# Side-chain swaps in a nanobody against a Mucorales protein N-terminal glutamine amidohydrolase

The target is protein N-terminal glutamine amidohydrolase from Mucorales: MNHLNQSEPLNLAKQDLIYTRCYCEENIYMLCKLISEKDEPSLEFCNVVFISNPNKTIPVWSQTACVDAYPVVWDYHVILYYYDNVRSVVYDFDSILPFPCASEEYVKKSFYPNLVIPDMFKRYSRLIPAVDYLRGFASDRSHMLKDGLYHAPPPTYPAIKTPKNTMNLPEYIDMEYTVDPIYGVVVDENTFFKALQYRT

The starting nanobody, numbered sequentially along its chain, is: QVQLVESGGGLVQAGGSLRLSCAASGFTFDIVVAYWYRQAPGKEREWVAAINFDDDLTEYADSVKGRFTISRDNAKNTVYLQMNSLKPEDTAVYYCYVFVFAFYWGQGTQVTVSA

Predicted complex (target, then binder):
């Protein structure tokens, strides 16, 4: 993954990016932070996407964690969507697909949009402009603690906080709508696919 | 192409009222959520109000609560901002910002409140 792609809109080399396994919300936060520092104008084309549902059971294919042909069932998953009216691509650190991946390929291979799935597995998405995510997101990583031990080793950098919040990750995962702009908008899957410029 | 056109700005004396409109066109889908932002000279753009088109849930910045009202007309794909009891501090360019299937900024409309 160390070579630059002529279609890569942000000139990012995946191996140079901050990555902590099981902390997808922070991996995407740090990606947005890098973009804001390296190429601030491009941040307006970036949207953070939280994918979840009321049951915390969202199936996603083409993930590193997939076993054989089965999807992984995440409680939530976080990706970055880039759209500048010319290029439409997805950055998913935990996907086996290209980084970034063309949105059409990402949708087809990650969600299998023609597959009918039971309602309990239906995916909803929260889309947040990257600038709002950087301004509003905070996590004290308490969701990963069980009996005083982290389920997975936390990032080595300090916990992300804002003046107002030390932990609002649950608000981003919850697929009920809020009007506070730091949480963006919640959409059903058809609207999400249209946002990704996917055509049925 | 999605287009947003703000209107209703202008010059008004303190204590007066204005109603801003943001008409959205160029798409076949309804607005999901809309916001008003404003930017005063030399300041960063700041959020003012929000409305969810599904349930009319609204929220306001503290500086405008009780004075401003956001509303919508789905048939016209239009968002409104009723601004009452205007203060010189409300002087700014006002922008609508909407989500349809992506986030879009309007071009802005000037509001000037004289003492």
């Amino acid at each position: 993954m160390n070579h630059l792609n002529q279609s890569e809109p942000l000139n990012l080399a995946k191996q140079d990016l901050i990555y902590t396994r099981c902390y997808c919300e922070e991996n995407i936060y740090m990606l947005c932070k890098l973009i804001s520092e390296k190429d601030e104008p491009s941040l307006e084309f970036c949207n953070v996407v939280f994918i979840s549902n009321p049951n915390k059971t969202i199936p996603v294919w083409s993930q590193t964690a997939c076993v054989d042909a089965y999807p992984v069932v995440w409680d939530y998953h976080v990706i970055l969507y880039y759209y500048d009216n010319v290029r439409s691509v997805v950055y998913d650190f935990d996907s086996i697909l290209p980084f970034p991946c063309a949105s059409e390929e990402y949708v087809k291979k990650s969600f299998y949009p023609n597959l009918v799935i039971p309602d309990m597995f239906k995916r909803y998405s929260r889309l947040i402009p990257a600038v709002d995510y950087l301004r509003g997101f905070a996590s004290d990583r308490s969701h990963m603690l069980k009996d005083g031990l982290y389920h997975a080793p936390p990032p080595t950098y300090p916990a992300i906080k804002t003046p107002k919040n030390t932990m609002n990750l649950p608000e981003y995962i919850d697929m009920e709508y809020t009007v506070d702009p730091i949480y963006g908008v919640v959409v059903d899957e058809n609207t999400f696919f249209k946002a990704l410029q996917y055509r049925t | 192409q999605v287009q947003l056109v703000e209107s209703g700005g202008g010059l008004v004396q303190a204590g007066g009222s204005l109603r801003l409109s943001c008409a959205a066109s160029g798409f076949t889908f309804d607005i999901v959520v809309a916001y008003w932002y404003r930017q005063a000279p030399g300041k960063e753009r700041e959020w003012v109000a929000a409305i969810n088109f599904d349930d009319d849930l609204t929220e306001y910045a503290d500086s405008v609560k009780g004075r401003f009202t956001i509303s919508r007309d789905n048939a016209k794909n239009t968002v409104y901002l009723q601004m009452n009891s205007l203060k010189p501090e409300d002087t700014a360019v006002y922008y609508c910002y909407v989500f349809v299937f992506a986030f879009y900024w309007g071009q802005g409309t000037q509001v000037t409140v004289s003492a």

All structures and binding outcomes described here come from computational prediction, not from measurement.

## Trial 1: N52F

With N52F, the nanobody is predicted to bind far more weakly than the starting design, our initial template. N52 in CDR2 rests against Y177 in a target loop. Two aromatic rings might seem a natural pair, but the variant cannot be placed reliably on the target, perhaps because phenylalanine is too bulky here.

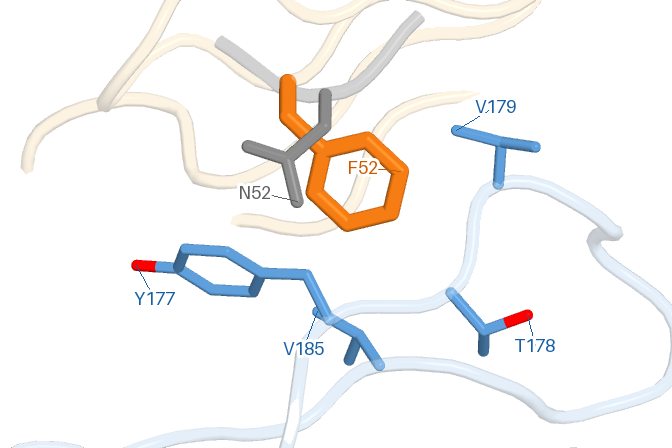
N52F beside target Y177, T178, V179 and V185, with the old side chain gray, the new one orange and target residues blue. Here and below, any dashes link polar atoms that lie close in one sampled model; only those that persist from model to model count as bonds in the text.

## Trial 2: F99P

F99P ranks far worse than the template. The CDR3 ring covers L127, V185 and V187, a hydrophobic patch on the target's strands. Proline lacks that reach and constrains the backbone, either of which could explain why no convincing complex emerges.

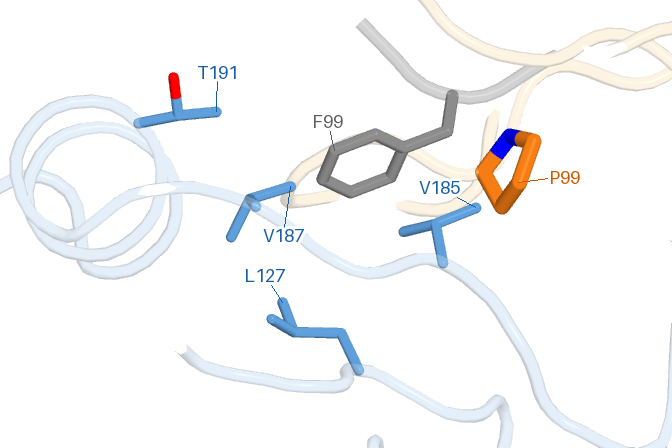
F99P overlaid on the template's pose, with target L127, V185, V187 and T191.

## Trial 3: Y35V

After Y35V, predicted affinity falls steeply. Y35 in CDR1 lies against the target's P181, and aromatic faces make good partners for proline rings. Valine is probably too short to replace that contact, and the binding mode becomes uncertain.

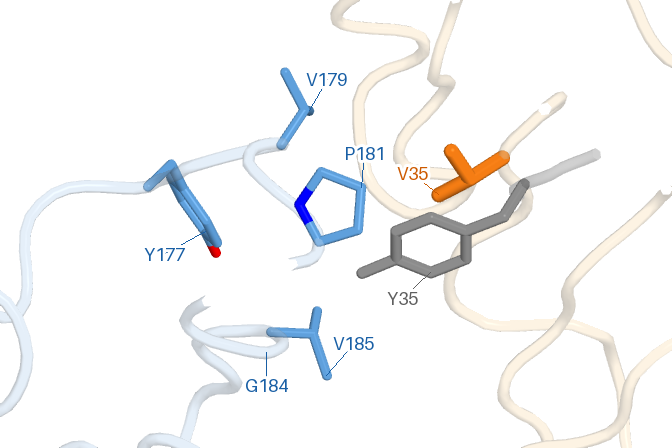
Y35V near target Y177, V179, P181, G184 and V185.

## Trial 4: F103L

F103L makes the modelled interaction much weaker. F103 in CDR3 spreads across the target's N47, L127, P129 and V185. Leucine keeps the hydrophobic character yet gives no dependable placement, which suggests that the ring's broad, flat shape matters too.

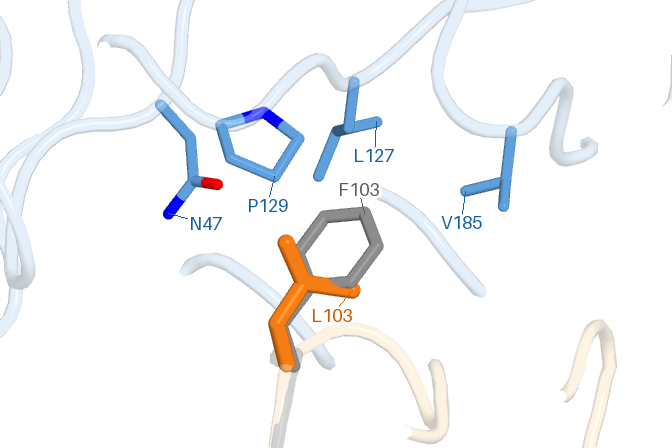
F103L superimposed on the template's pose, with target N47, L127, P129 and V185.

## Trial 5: V100L/F103S

The CDR3 pair V100L/F103S is predicted to diminish binding greatly, and no clear orientation survives. V100 only grazes T191 on a target helix, while serine strips away the ring that covers the surface around P129. That loss is the likelier cause given trial 4, although the two swaps are not separated.

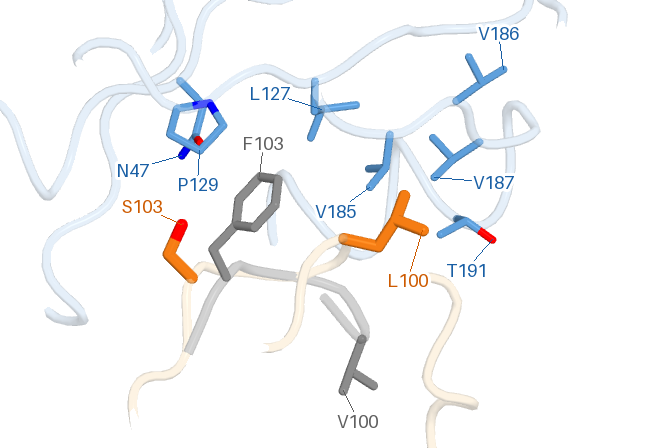
V100L/F103S overlaid on the template's pose, with target N47, L127, P129, V185, V186, V187 and T191.

## Trial 6: D55N

D55N is predicted to bind more tightly and becomes the template. D55 in CDR2 has no consistent partner on the target, whereas N55 brushes Y177. So light a contact explains little on its own. Removing one charge from the binder's acidic D54, D55 and D56 stretch may also help.

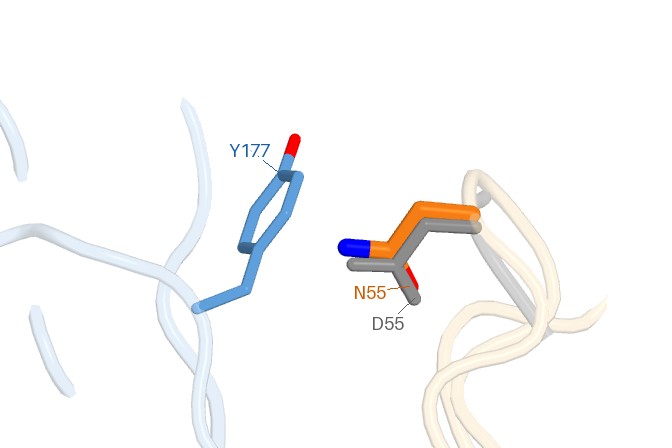
D55N next to target Y177.

## Trial 7: V33I/F103R

V33I/F103R ranks far below the new template, with its position on the target unresolved. V33 in CDR1 meets the target's V185, and isoleucine adds a carbon there. Arginine puts a flexible, charged chain where F103 lies over N47, L127 and P129. That looks a poor match for a largely nonpolar surface, but V33I may contribute as well.

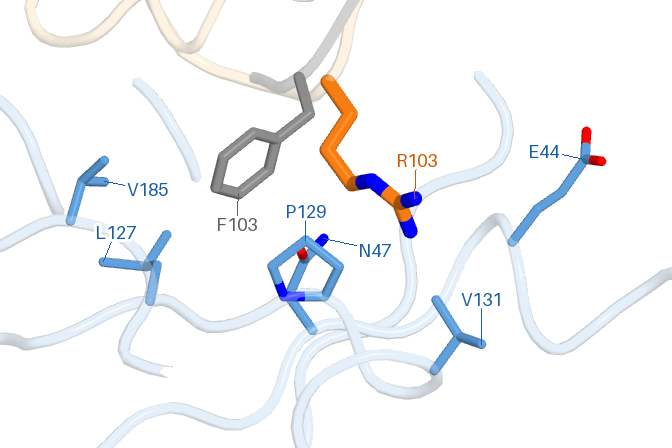
F103R laid onto the template's pose, with target E44, N47, L127, P129, V131 and V185.

## Trial 8: A50W

For A50W, predicted affinity drops sharply. The methyl group of A50 in CDR2 sits against the target's V179. Tryptophan offers much more hydrophobic surface, but there is probably no room for it, and the variant finds no reliable fit.

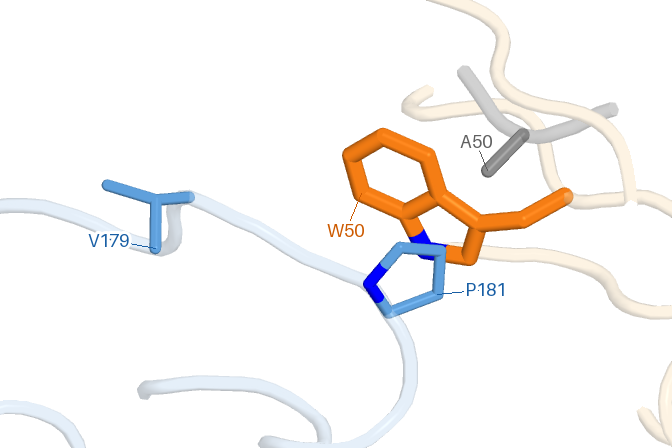
A50W beside target V179 and P181.

## Trial 9: E59K/F99I

With E59K/F99I, the modelled interaction gets far weaker and the complex is poorly defined. E59 in CDR2 leans on the target's V179, and lysine reverses its charge. Isoleucine replaces the ring over L127 and V185 with a shorter, branched chain. Either change could be responsible.

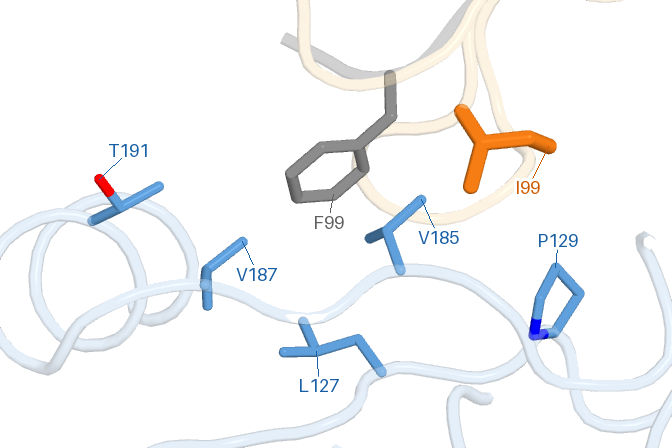
F99I set onto the template's pose, with target L127, P129, V185, V187 and T191.

## Trial 10: Y97F

Y97F is predicted to bind much more weakly. Y97 in CDR3 makes only glancing contact with the target's P129, and F97 has no persistent partner. These contacts do not explain so large a penalty for losing one hydroxyl group.

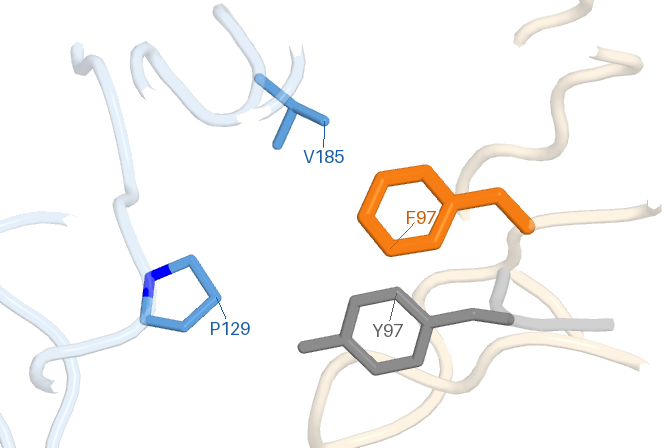
Y97F near target P129 and V185.

## Trial 11: N55G/F99Y

The combination N55G/F99Y ranks far worse, leaving no trustworthy binding mode. Glycine removes the side chain that skims the target's Y177 and may loosen CDR2. Tyrosine keeps the ring that covers L127 and V185 but brings a hydroxyl to that hydrophobic patch, where burial could be costly. Neither effect is isolated.

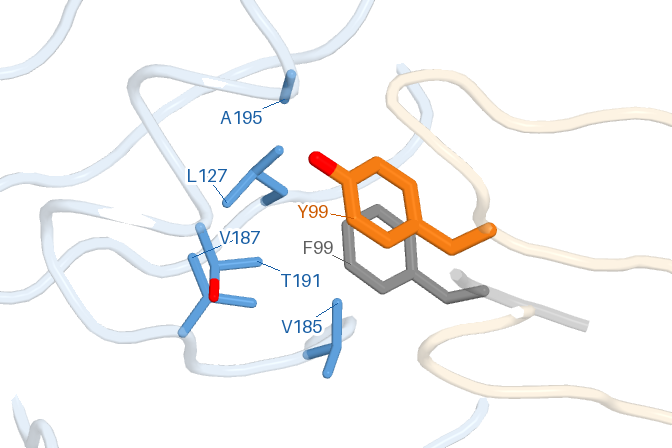
F99Y with target L127, V185, V187, T191 and A195.

## Trial 12: D54E

D54E is predicted to boost binding, so it joins D55N in the template. D54 in CDR2 both touches the target's Y177 and hydrogen-bonds to it. Glutamate keeps the charge and the contact but loses the hydrogen bond. Its extra methylene may allow a more comfortable fit, though the contacts alone do not account for the gain.

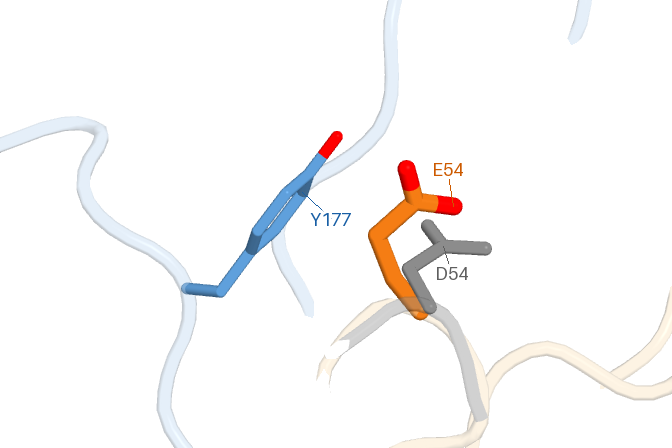
D54E alongside target Y177.

## Trial 13: F103P

F103P is predicted to bind far more weakly, with no settled position on the target. In this template, F103 lies on the target's N47, P129 and V185. Proline is unlikely to span them and may distort CDR3. Like leucine, serine and arginine, it lacks the aromatic face this site appears to favor.

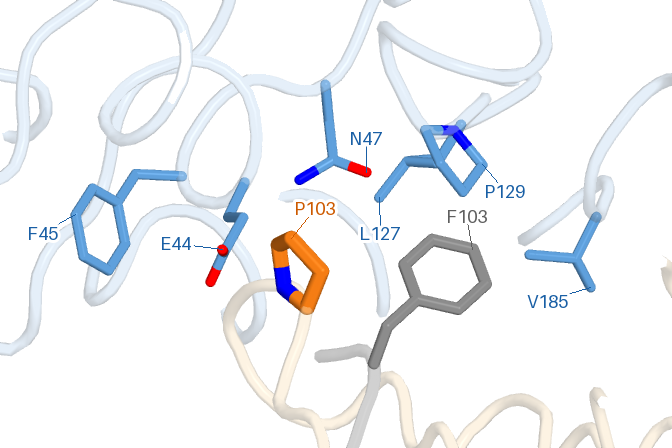
F103P near target E44, F45, N47, L127, P129 and V185.

## Trial 14: A50K

A50K greatly diminishes predicted binding, and the nanobody's placement is again uncertain. Lysine puts a long, charged chain where alanine meets the target's nonpolar V179. Since the chemically different tryptophan also fares poorly, limited space is the simplest shared explanation.

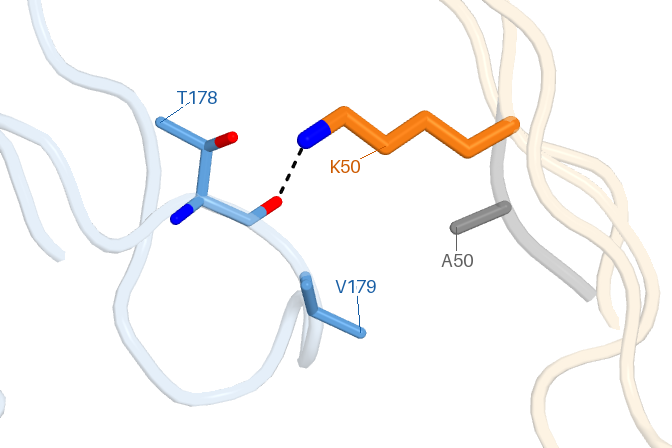
A50K beside target T178 and V179.

## Trial 15: V32K/A50T

With V32K/A50T, predicted affinity rises sharply, and both swaps enter the template. V32 in CDR1 has no regular target contact, while K32 just reaches V185 and T191. T50 keeps the contact with the target's V179 and adds a hydrogen bond to its backbone. Nearby, the binder's N52 gains a hydrogen bond to the backbone of target T178, and N55 settles more fully against Y177.

Threonine seems small enough to fit while offering a hydroxyl to the target loop. It is a plausible source of the gain, but neither swap is tested alone, so the credit belongs to the pair.

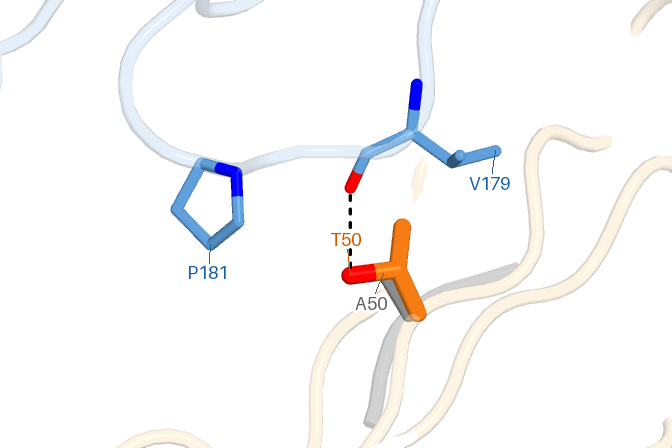
A50T with target V179 and P181.

## What this target wants from a binder

The best design overall carries V32K/A50T/D54E/D55N. It ranks far better than the start and has a confidently predicted interface.

Its sequence is: QVQLVESGGGLVQAGGSLRLSCAASGFTFDIKVAYWYRQAPGKEREWVATINFENDLTEYADSVKGRFTISRDNAKNTVYLQMNSLKPEDTAVYYCYVFVFAFYWGQGTQVTVSA

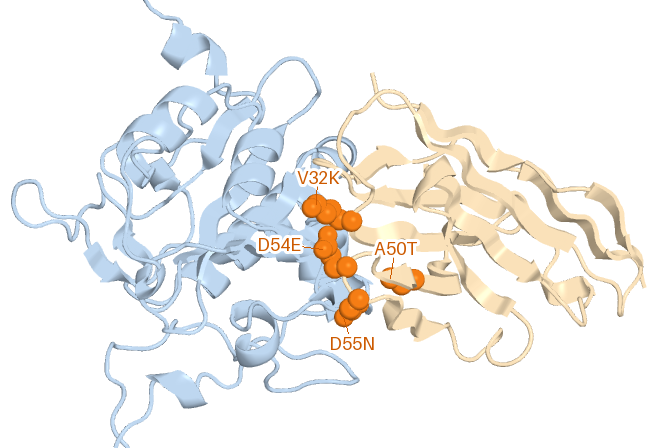
The whole final complex, with the target pale blue, the binder pale orange and side chains that differ from the start as orange spheres.

On the target's strands, the predictions favor two phenylalanines from CDR3: F99 over L127, V185 and V187, and F103 over N47, L127, P129 and V185. The binder's V33 adds a small hydrophobic contact with V185. Aromatic side chains also meet the target's P181, through Y35 and framework W47, and its K194, through F29 and F101. Of those four, only Y35 is tested.

Along the target loop from Y177 to V179, the predictions favor mostly polar side chains in CDR2. Compact T50 and N52 hydrogen-bond to the backbone, E54 and N55 lie against Y177, and L57 and E59 contact V179. In CDR1, K32 is favored together with T50.

The predictions argue against replacing the rings at binder positions 35, 99 and 103, placing large side chains at 50 or 52, and removing the hydroxyl of Y97. V33I, N55G, E59K and V100L appear only in poorly ranked pairs, as do F99I, F99Y, F103S and F103R, so their individual effects remain open.